Interviewer: How does a binder cover exposed aromatic and aliphatic side chains while also satisfying the charges and backbone groups scattered among them? That is the problem at this site on a DUF2634 domain-containing protein.

The target is: MQDNWTLKIDPESRDLILDDAGALETISGDETTAQAVRLTLEVYRGEFPFDPTHGTEYERIMGKKRSELEDDEIPEVIRDAVFQEPQVAEVSAVDYELVGRGLEVSVTGRLQSGNTITTEVSTA

Our starting minibinder, 68 residues long, is: MSPKEIIKEFKKALKKMKKKLKSKKAKRRHKKLAMAVDEIDKLLGSMSANQANVISFTLIYLLKVLLQ

The predicted pose of the binder on its target:
């Protein structure tokens, strides 16, 4: 059995995908890591019942005015979440925008493999 | 909690939810997720701890989506 694989989740539907044979699609390697980062950024810290420290500390940033946040607070929260994935070697960019009640985030990271991923997440 | 315990609790949660789902979309999602859990359960004994944790997080995420 191959290590570092998981079930593929369609980022738009947030659902599992069946192939033509009716089997569940899987991903492996760097794609598994990229998906895990996306899922971690979509999970509020404390929501994962078997590891309540897993997820993003959105309580530090959601519901606050821009003036109530330090300049690096949102990037720090996002970087801390992304580094929960052990295959992430470096976070090279965090771009974000507060839009109404939500947060739009784009994070770019380098994996232990040497490859680069970019993950986009929107919160409500 | 061990991967086997997580899968056991996950199966219980899916069983409880089956009777509460009303839409065709939710029922299709539940069916796929139940299928995924059955396949993972068969493979748990041959997975490393790290691999099992990666899978478990994916399954828990999908459960959260289904509940929304």
């Amino acid at each position: 059995m191959q290590d570092n694989w998981t079930l593929k989740i369609d980022p738009e539907s947030r659902d599992l995908i069946l192939d033509d044979a009716g089997a569940l699609e899987t991903i492996s390697g760097d794609e598994t890591t990229a998906q895990a980062v996306r899922l971690t950024l979509e999970v509020y810290r404390g929501e994962f019942p078997f590891d309540p420290t897993h997820g993003t500390e959105y309580e530090r940033i959601m519901g606050k005015k821009r003036s109530e946040l330090e300049d690096d607070e949102i990037p720090e929260v996002i970087r801390d979440a992304v580094f929960q994935e052990p295959q992430v070697a470096e976070v090279s960019a965090v771009d974000y925008e507060l839009v109404g009640r939500g947060l739009e985030v784009s994070v770019t990271g380098r994996l232990q493999s040497g490859n680069t991923i970019t993950t986009e997440v929107s919160t409500a | 909690m061990s991967p086997k315990e997580i899968i056991k609790e996950f199966k219980k949660a899916l069983k409880k939810m089956k009777k509460k789902l009303k839409s065709k979309k939710a029922k299709r999602r539940h069916k796929k997720l139940a299928m995924a859990v059955d396949e993972i359960d068969k493979l748990l004994g041959s997975m490393s701890a790290n691999q099992a944790n990666v899978i478990s997080f994916t399954l828990i995420y999908l459960l959260k989506v289904l509940l929304q």

Designer: It mainly uses its third helix, supported by the second. Every structure and outcome here is a prediction, with no experiment behind it. Each trial mutates the incumbent, the best design so far, and only an improvement is carried forward.

Interviewer: In helix 3, binder Y61 lies against target I9, L39 and E42 and hydrogen-bonds to R14 and E42, while binder K64 pairs with target E47. What is your best estimate for Y61I with K64R?

Designer: Weaker binding, by this estimate. Isoleucine keeps only target L39. Arginine retains the salt bridge but sits near the like charge of target R14. Either mutation could be responsible.

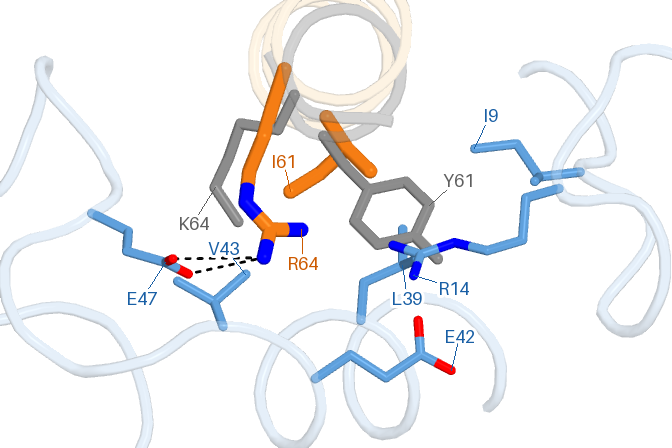
Y61I and K64R near target R14, L39, E42 and E47, with old side chains gray, new ones orange and target residues blue. Here and below, any dashes link polar atoms that lie close in one sampled model; the text follows the consensus of the predictions, so the two can differ.

Interviewer: I'm worried that Y61I alone, removing those same tyrosine contacts, might wreck binding. Should I be?

Designer: Binding is predicted to worsen, yes. Isoleucine touches target L39 and V43 but loses I9 and both hydrogen bonds. It is probably too short to replace the ring.

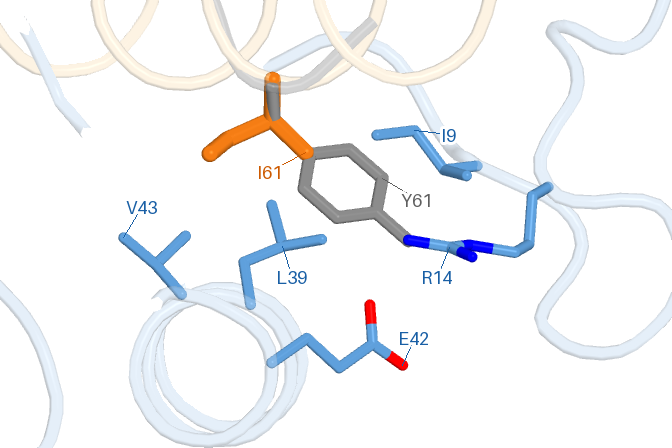
Y61I among target I9, R14, L39, E42 and V43.

Interviewer: Binder Q51, in helix 3, touches target D3 and W5 and hydrogen-bonds to the backbone of N4 and W5. Suppose Q51Y were present. Would this be a poorer binder?

Designer: Yes, a far poorer one in the model. Tyrosine contacts all three residues but keeps only the bond to W5. Glutamine's amide, both donor and acceptor, seems better matched to this backbone.

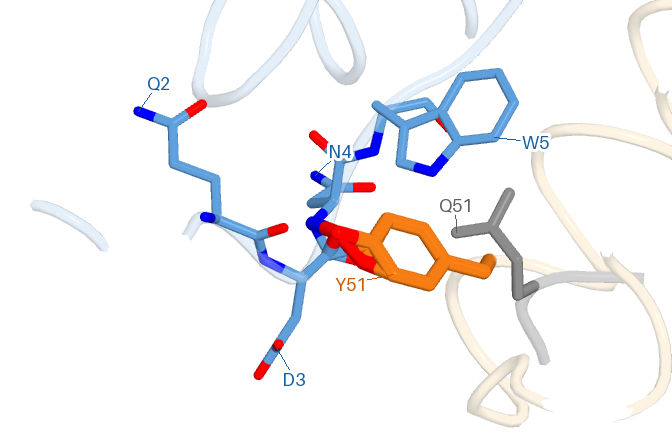
Q51Y beside target D3, N4 and W5.

Interviewer: Binder E9 in helix 1 touches target F50, and binder I40 in helix 2 touches target W5. Do E9L and I40A together strengthen, weaken or preserve binding?

Designer: They preserve it, by this estimate. Neither new residue holds a steady contact, which suggests both positions are peripheral.

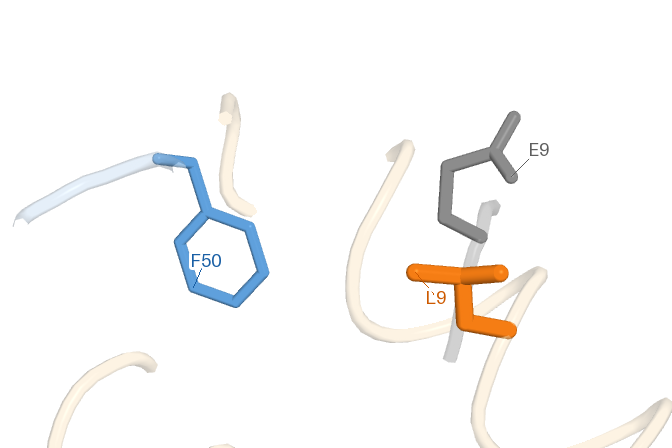
E9L with target F50.

Interviewer: Binder F57, in helix 3, rests against target L39, T40, F48 and H54. Should I worry about F57V with Y61H, which also disturbs the bonds to target R14 and E42?

Designer: Yes, predicted binding worsens. Valine touches target A36 and L39, while histidine keeps I9 and L39 without either hydrogen bond. Both side chains shrink and may cover too little, but I can't separate their effects.

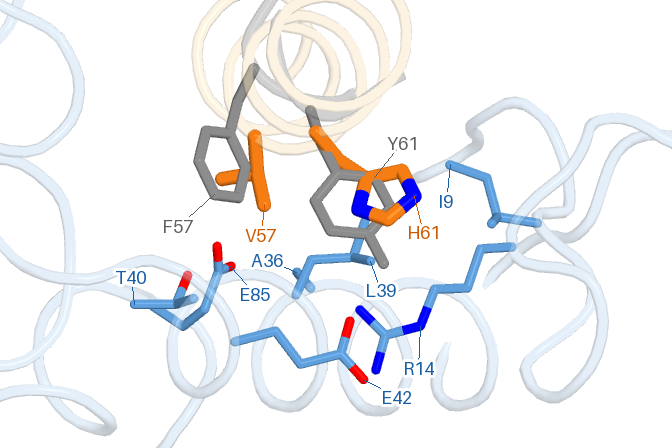
F57V and Y61H near target I9, A36, L39 and E42.

Interviewer: Binder S48, in the loop before helix 3, hydrogen-bonds to target D3. Would S48R make a poorer binder?

Designer: No, it is predicted to be about as good. Arginine forms a salt bridge with D3, perhaps just trading one polar contact for a comparable one.

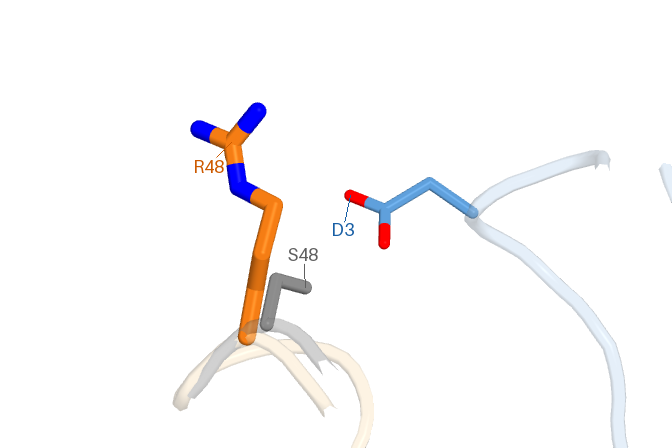
S48R beside target D3.

Interviewer: Binder S56, in helix 3, has no steady target contact. Could you estimate what S56F does to binding?

Designer: It strengthens it, by this estimate, and joins the incumbent. The phenylalanine has no steady target contact either, so direct contacts don't explain the gain. Binder F10 now reaches target F50, and binder I60 reaches target V43 and D51, so the ring may act by repositioning its neighbours.

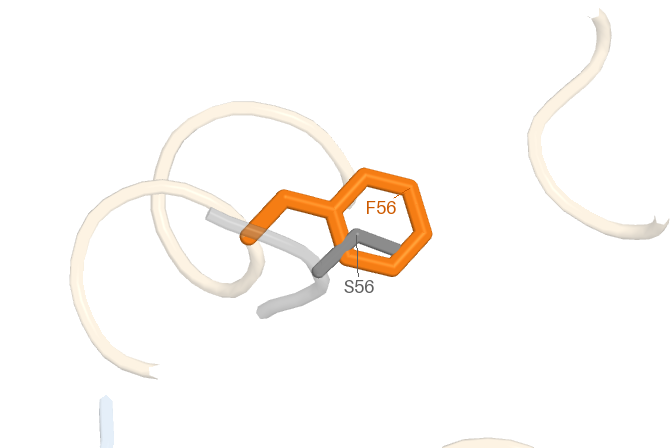
S56F, with no target residue close enough to draw.

Interviewer: Binder T58, midway along helix 3, hydrogen-bonds to target T6 and Q35 and touches I9 and L39. Might T58W wreck binding?

Designer: Yes, it is predicted to worsen greatly. Tryptophan loses both bonds, reaches target E42 and bonds to the backbone of R14, and the whole binder shifts. The indole probably cannot fit the original arrangement.

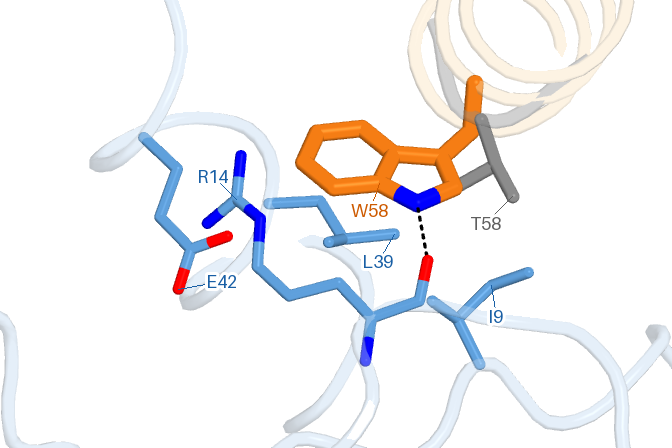
T58W near target I9, R14, L39 and E42, with the old binder laid onto the new pose.

Interviewer: Binder F57 now touches just target H54, and binder Y61 still bonds to target R14 and E42. Suppose F57Q and Y61F were present. Would binding suffer?

Designer: No, it is modelled as about the same, so neither is kept. Glutamine retains H54, and phenylalanine lies against target I9, R14, L39 and E42. A six-membered ring at binder position 61 may matter more than its hydroxyl.

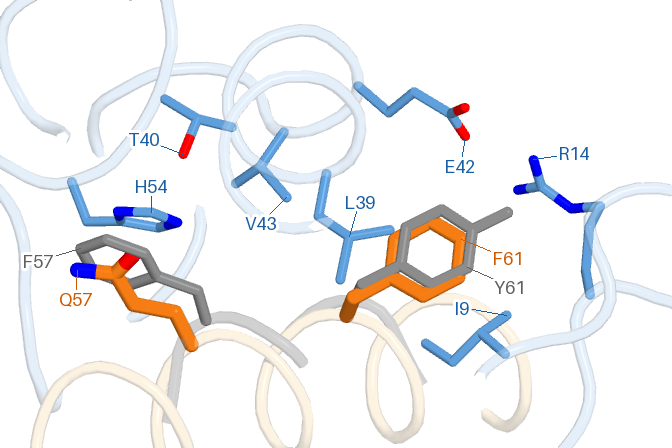
F57Q and Y61F near target I9, R14, L39, E42 and H54.

Interviewer: Binder V54, in helix 3, only grazes target N4, W5, T6, T32 and E85. A turn along, binder T58 bonds to target T6 and Q35. Your estimate for V54R with T58F?

Designer: Much weaker predicted binding. Arginine bonds to target N4 and the backbone of D3, while phenylalanine meets L7, I9 and L16 without threonine's bonds. Bulk at binder position 58 is again suspect, though arginine may contribute.

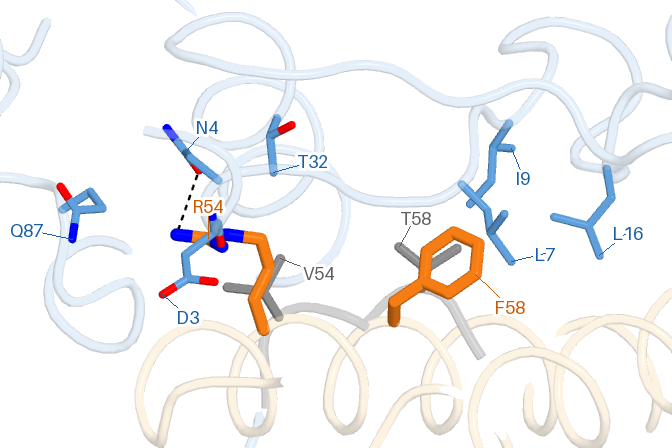
V54R and T58F near target D3, N4, L7, I9 and L16.

Interviewer: Binder F10 in helix 1 touches target F50, and binder I55 in helix 3 covers target W5 and T6. Should F10L with I55T worry me?

Designer: Yes, binding is expected to worsen. Leucine loses F50, and threonine bonds to T6 but gives up W5. Reduced cover of either aromatic residue could explain it.

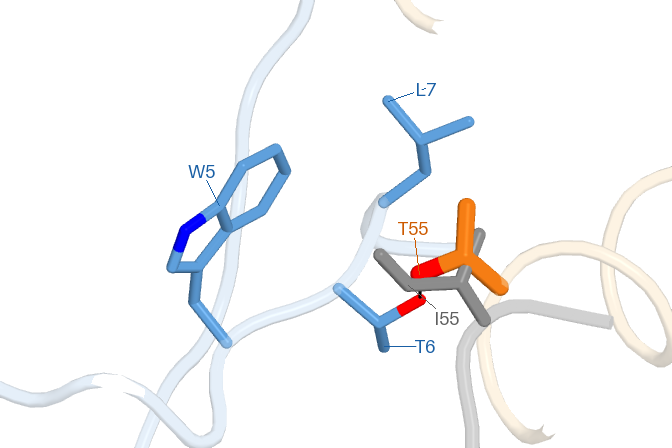
I55T beside target W5, T6 and L7.

Interviewer: In helix 3, binder L59 brushes target L7, while binder I60 contacts target V43, F48, F50, D51 and H54. Would L59S with I60L make a poorer binder?

Designer: Yes, far poorer by prediction. The binder can't be placed reliably, so there are no new contacts to interpret. Serine might destabilize the helix, or leucine might fit badly, but both ideas are guesses.

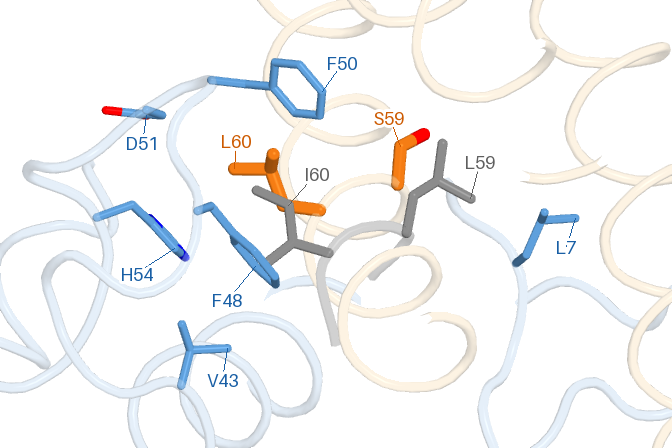
L59S and I60L with target L7, V43, F48, F50 and H54.

Interviewer: Take binder T58, bonded to target T6 and Q35, and binder Y61, bonded to target R14 and E42. Does T58D with Y61F strengthen, weaken or preserve binding?

Designer: Preserves it, by this estimate, and the incumbent stays. Aspartate keeps both of threonine's hydrogen-bond partners, and phenylalanine keeps the ring packing, which plausibly suffices here.

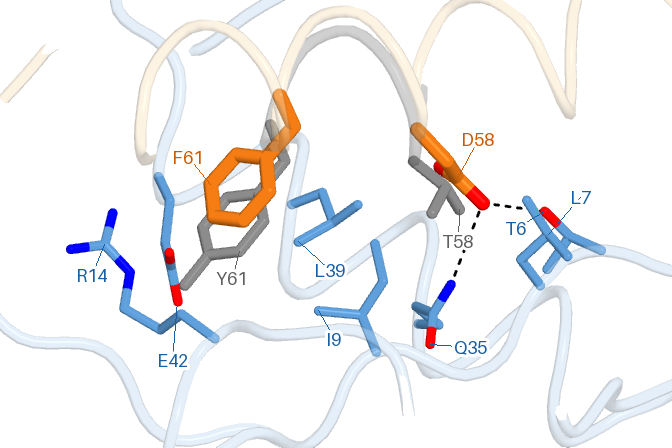
T58D and Y61F near target T6, R14, Q35, L39 and E42.

Interviewer: Binder M1, at the start of the chain, leans on target F50. I'm worried about M1R. Should I be?

Designer: No, it seems to leave predicted binding alone. Arginine hardly reaches F50, so that terminal contact probably contributes little.

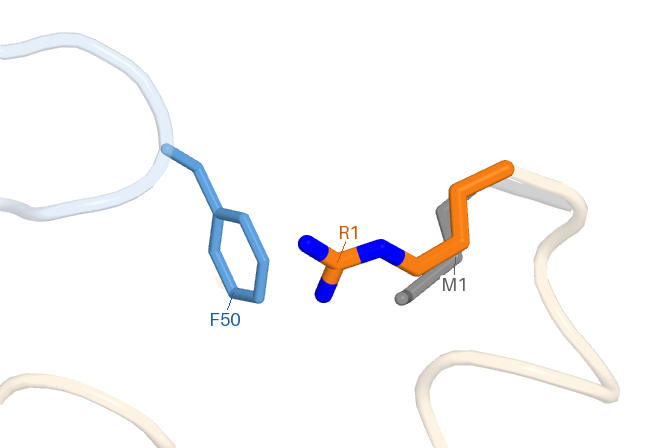
M1R with target F50, the old binder laid onto the new pose.

Interviewer: Suppose I55Y replaced the binder isoleucine that covers target W5 and T6. Would this be a poorer binder?

Designer: No, a better one in the model, and I55Y joins S56F in the incumbent. Tyrosine lies against target W5 and L7, and binder V54 gains target T6. The ring probably suits these hydrophobic strand residues.

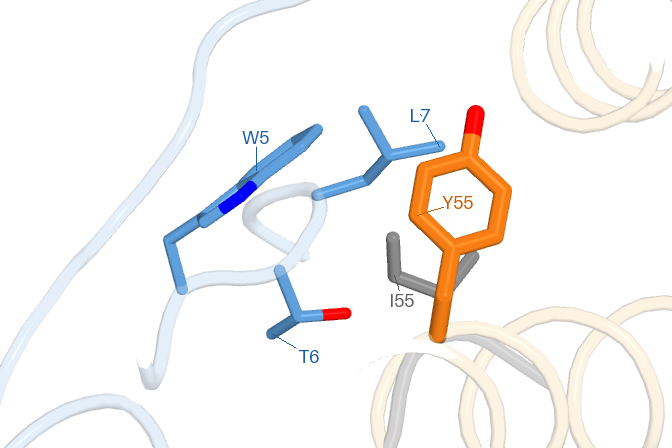
I55Y beside target W5, T6 and L7.

Interviewer: In this incumbent, binder T58 bonds to target T6 and touches I9. What is your estimate for T58D alone?

Designer: It weakens binding, by this estimate. Aspartate keeps both contacts, so they don't explain the loss. Partly burying a charge may be costly, but its earlier neutral showing, alongside binder F61 and I55, suggests any cost depends on context.

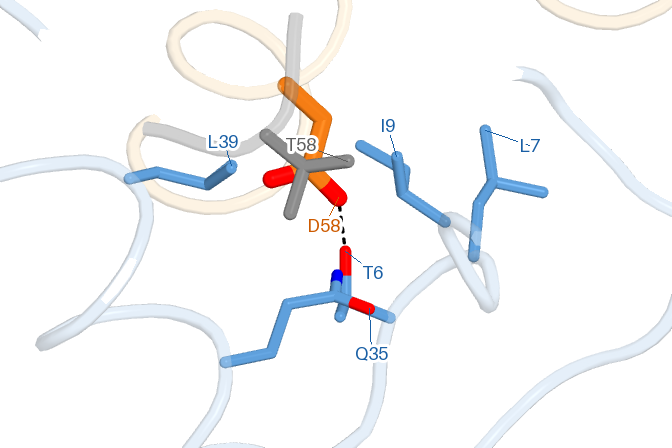
T58D among target T6, L7, I9, Q35 and L39.

Interviewer: Binder K64, late in helix 3, lies along target V43, E47 and F48 and forms a salt bridge with E47. Might K64Y wreck binding?

Designer: Yes, a large loss is predicted. Tyrosine keeps V43 and F48 but loses E47, and binder M1, E9 and F10 come off target F50. The charge pair likely helps anchor this end of the helix.

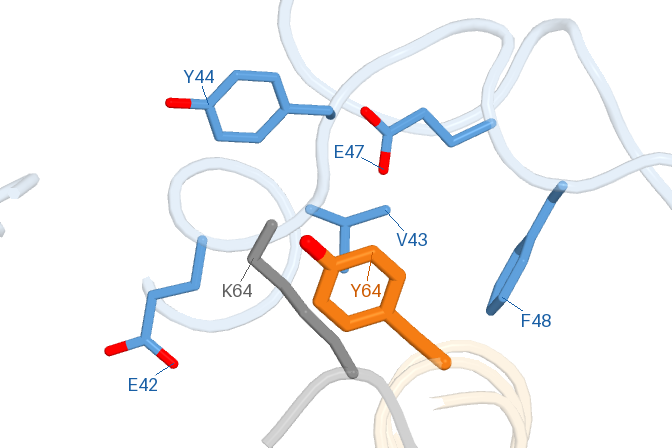
K64Y near target V43, E47 and F48.

Interviewer: Binder Y55 covers target W5 and L7, and binder I60 touches target V43, F48, D51 and H54. Suppose Y55I and I60F were present. Would binding be poorer?

Designer: No, it is predicted to be better, and both are kept. Isoleucine returns to target W5 and T6, while phenylalanine spreads over V43, E47, F48 and P49. Only I60F distinguishes this from the earlier S56F incumbent, so it earns the credit over that design, probably by fitting the target loop more fully.

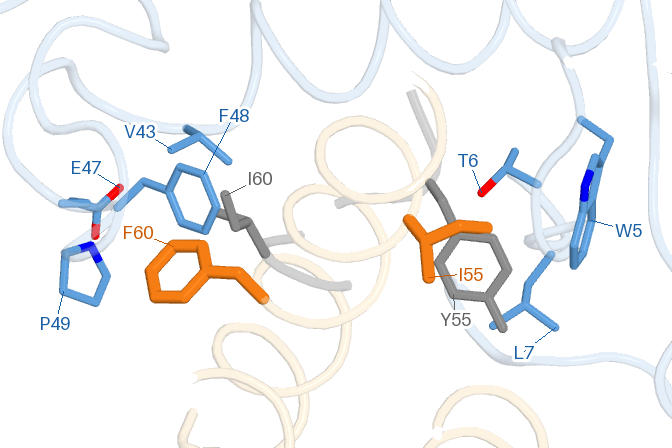
Y55I and I60F near target W5, T6, V43, E47, F48 and P49.

Interviewer: Which design comes out best overall?

Designer: The one carrying S56F and I60F, with a confidently modelled interface and far better predicted binding than the start: MSPKEIIKEFKKALKKMKKKLKSKKAKRRHKKLAMAVDEIDKLLGSMSANQANVIFFTLFYLLKVLLQ

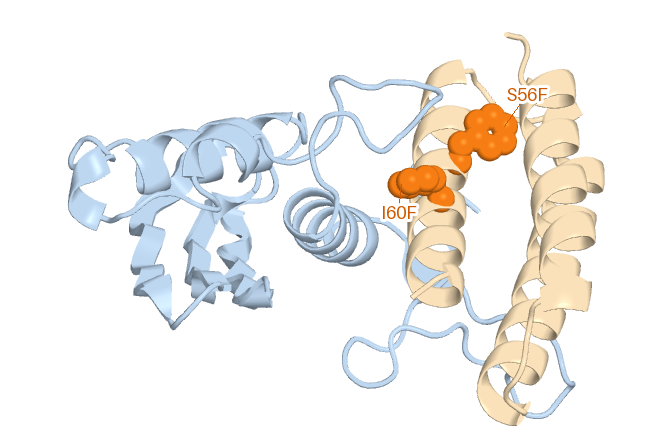
The whole final complex, target pale blue and binder pale orange, with the S56F and I60F side chains as orange spheres.

Interviewer: So what does this target want from a binder?

Designer: The predictions favor an interface carried by helix 3. At one end, they favor binder Q51 bonding to the target backbone, and isoleucine or tyrosine at 55 covering target W5. In the middle, they favor a small hydrogen-bonding residue at binder position 58, most reliably threonine, facing target T6. Further along, they favor binder F60 against target V43 and F48, tyrosine or perhaps phenylalanine at binder 61 over target I9 and L39, and binder K64 paired with target E47. Binder F56 appears to help indirectly, while positions 1, 9, 40 and 48 tolerate the mutations tried.

They argue against tyrosine at binder 51 or 64, large rings at 58 and isoleucine at 61, and they suggest caution with aspartate at 58 or the pairing of L59S with I60L.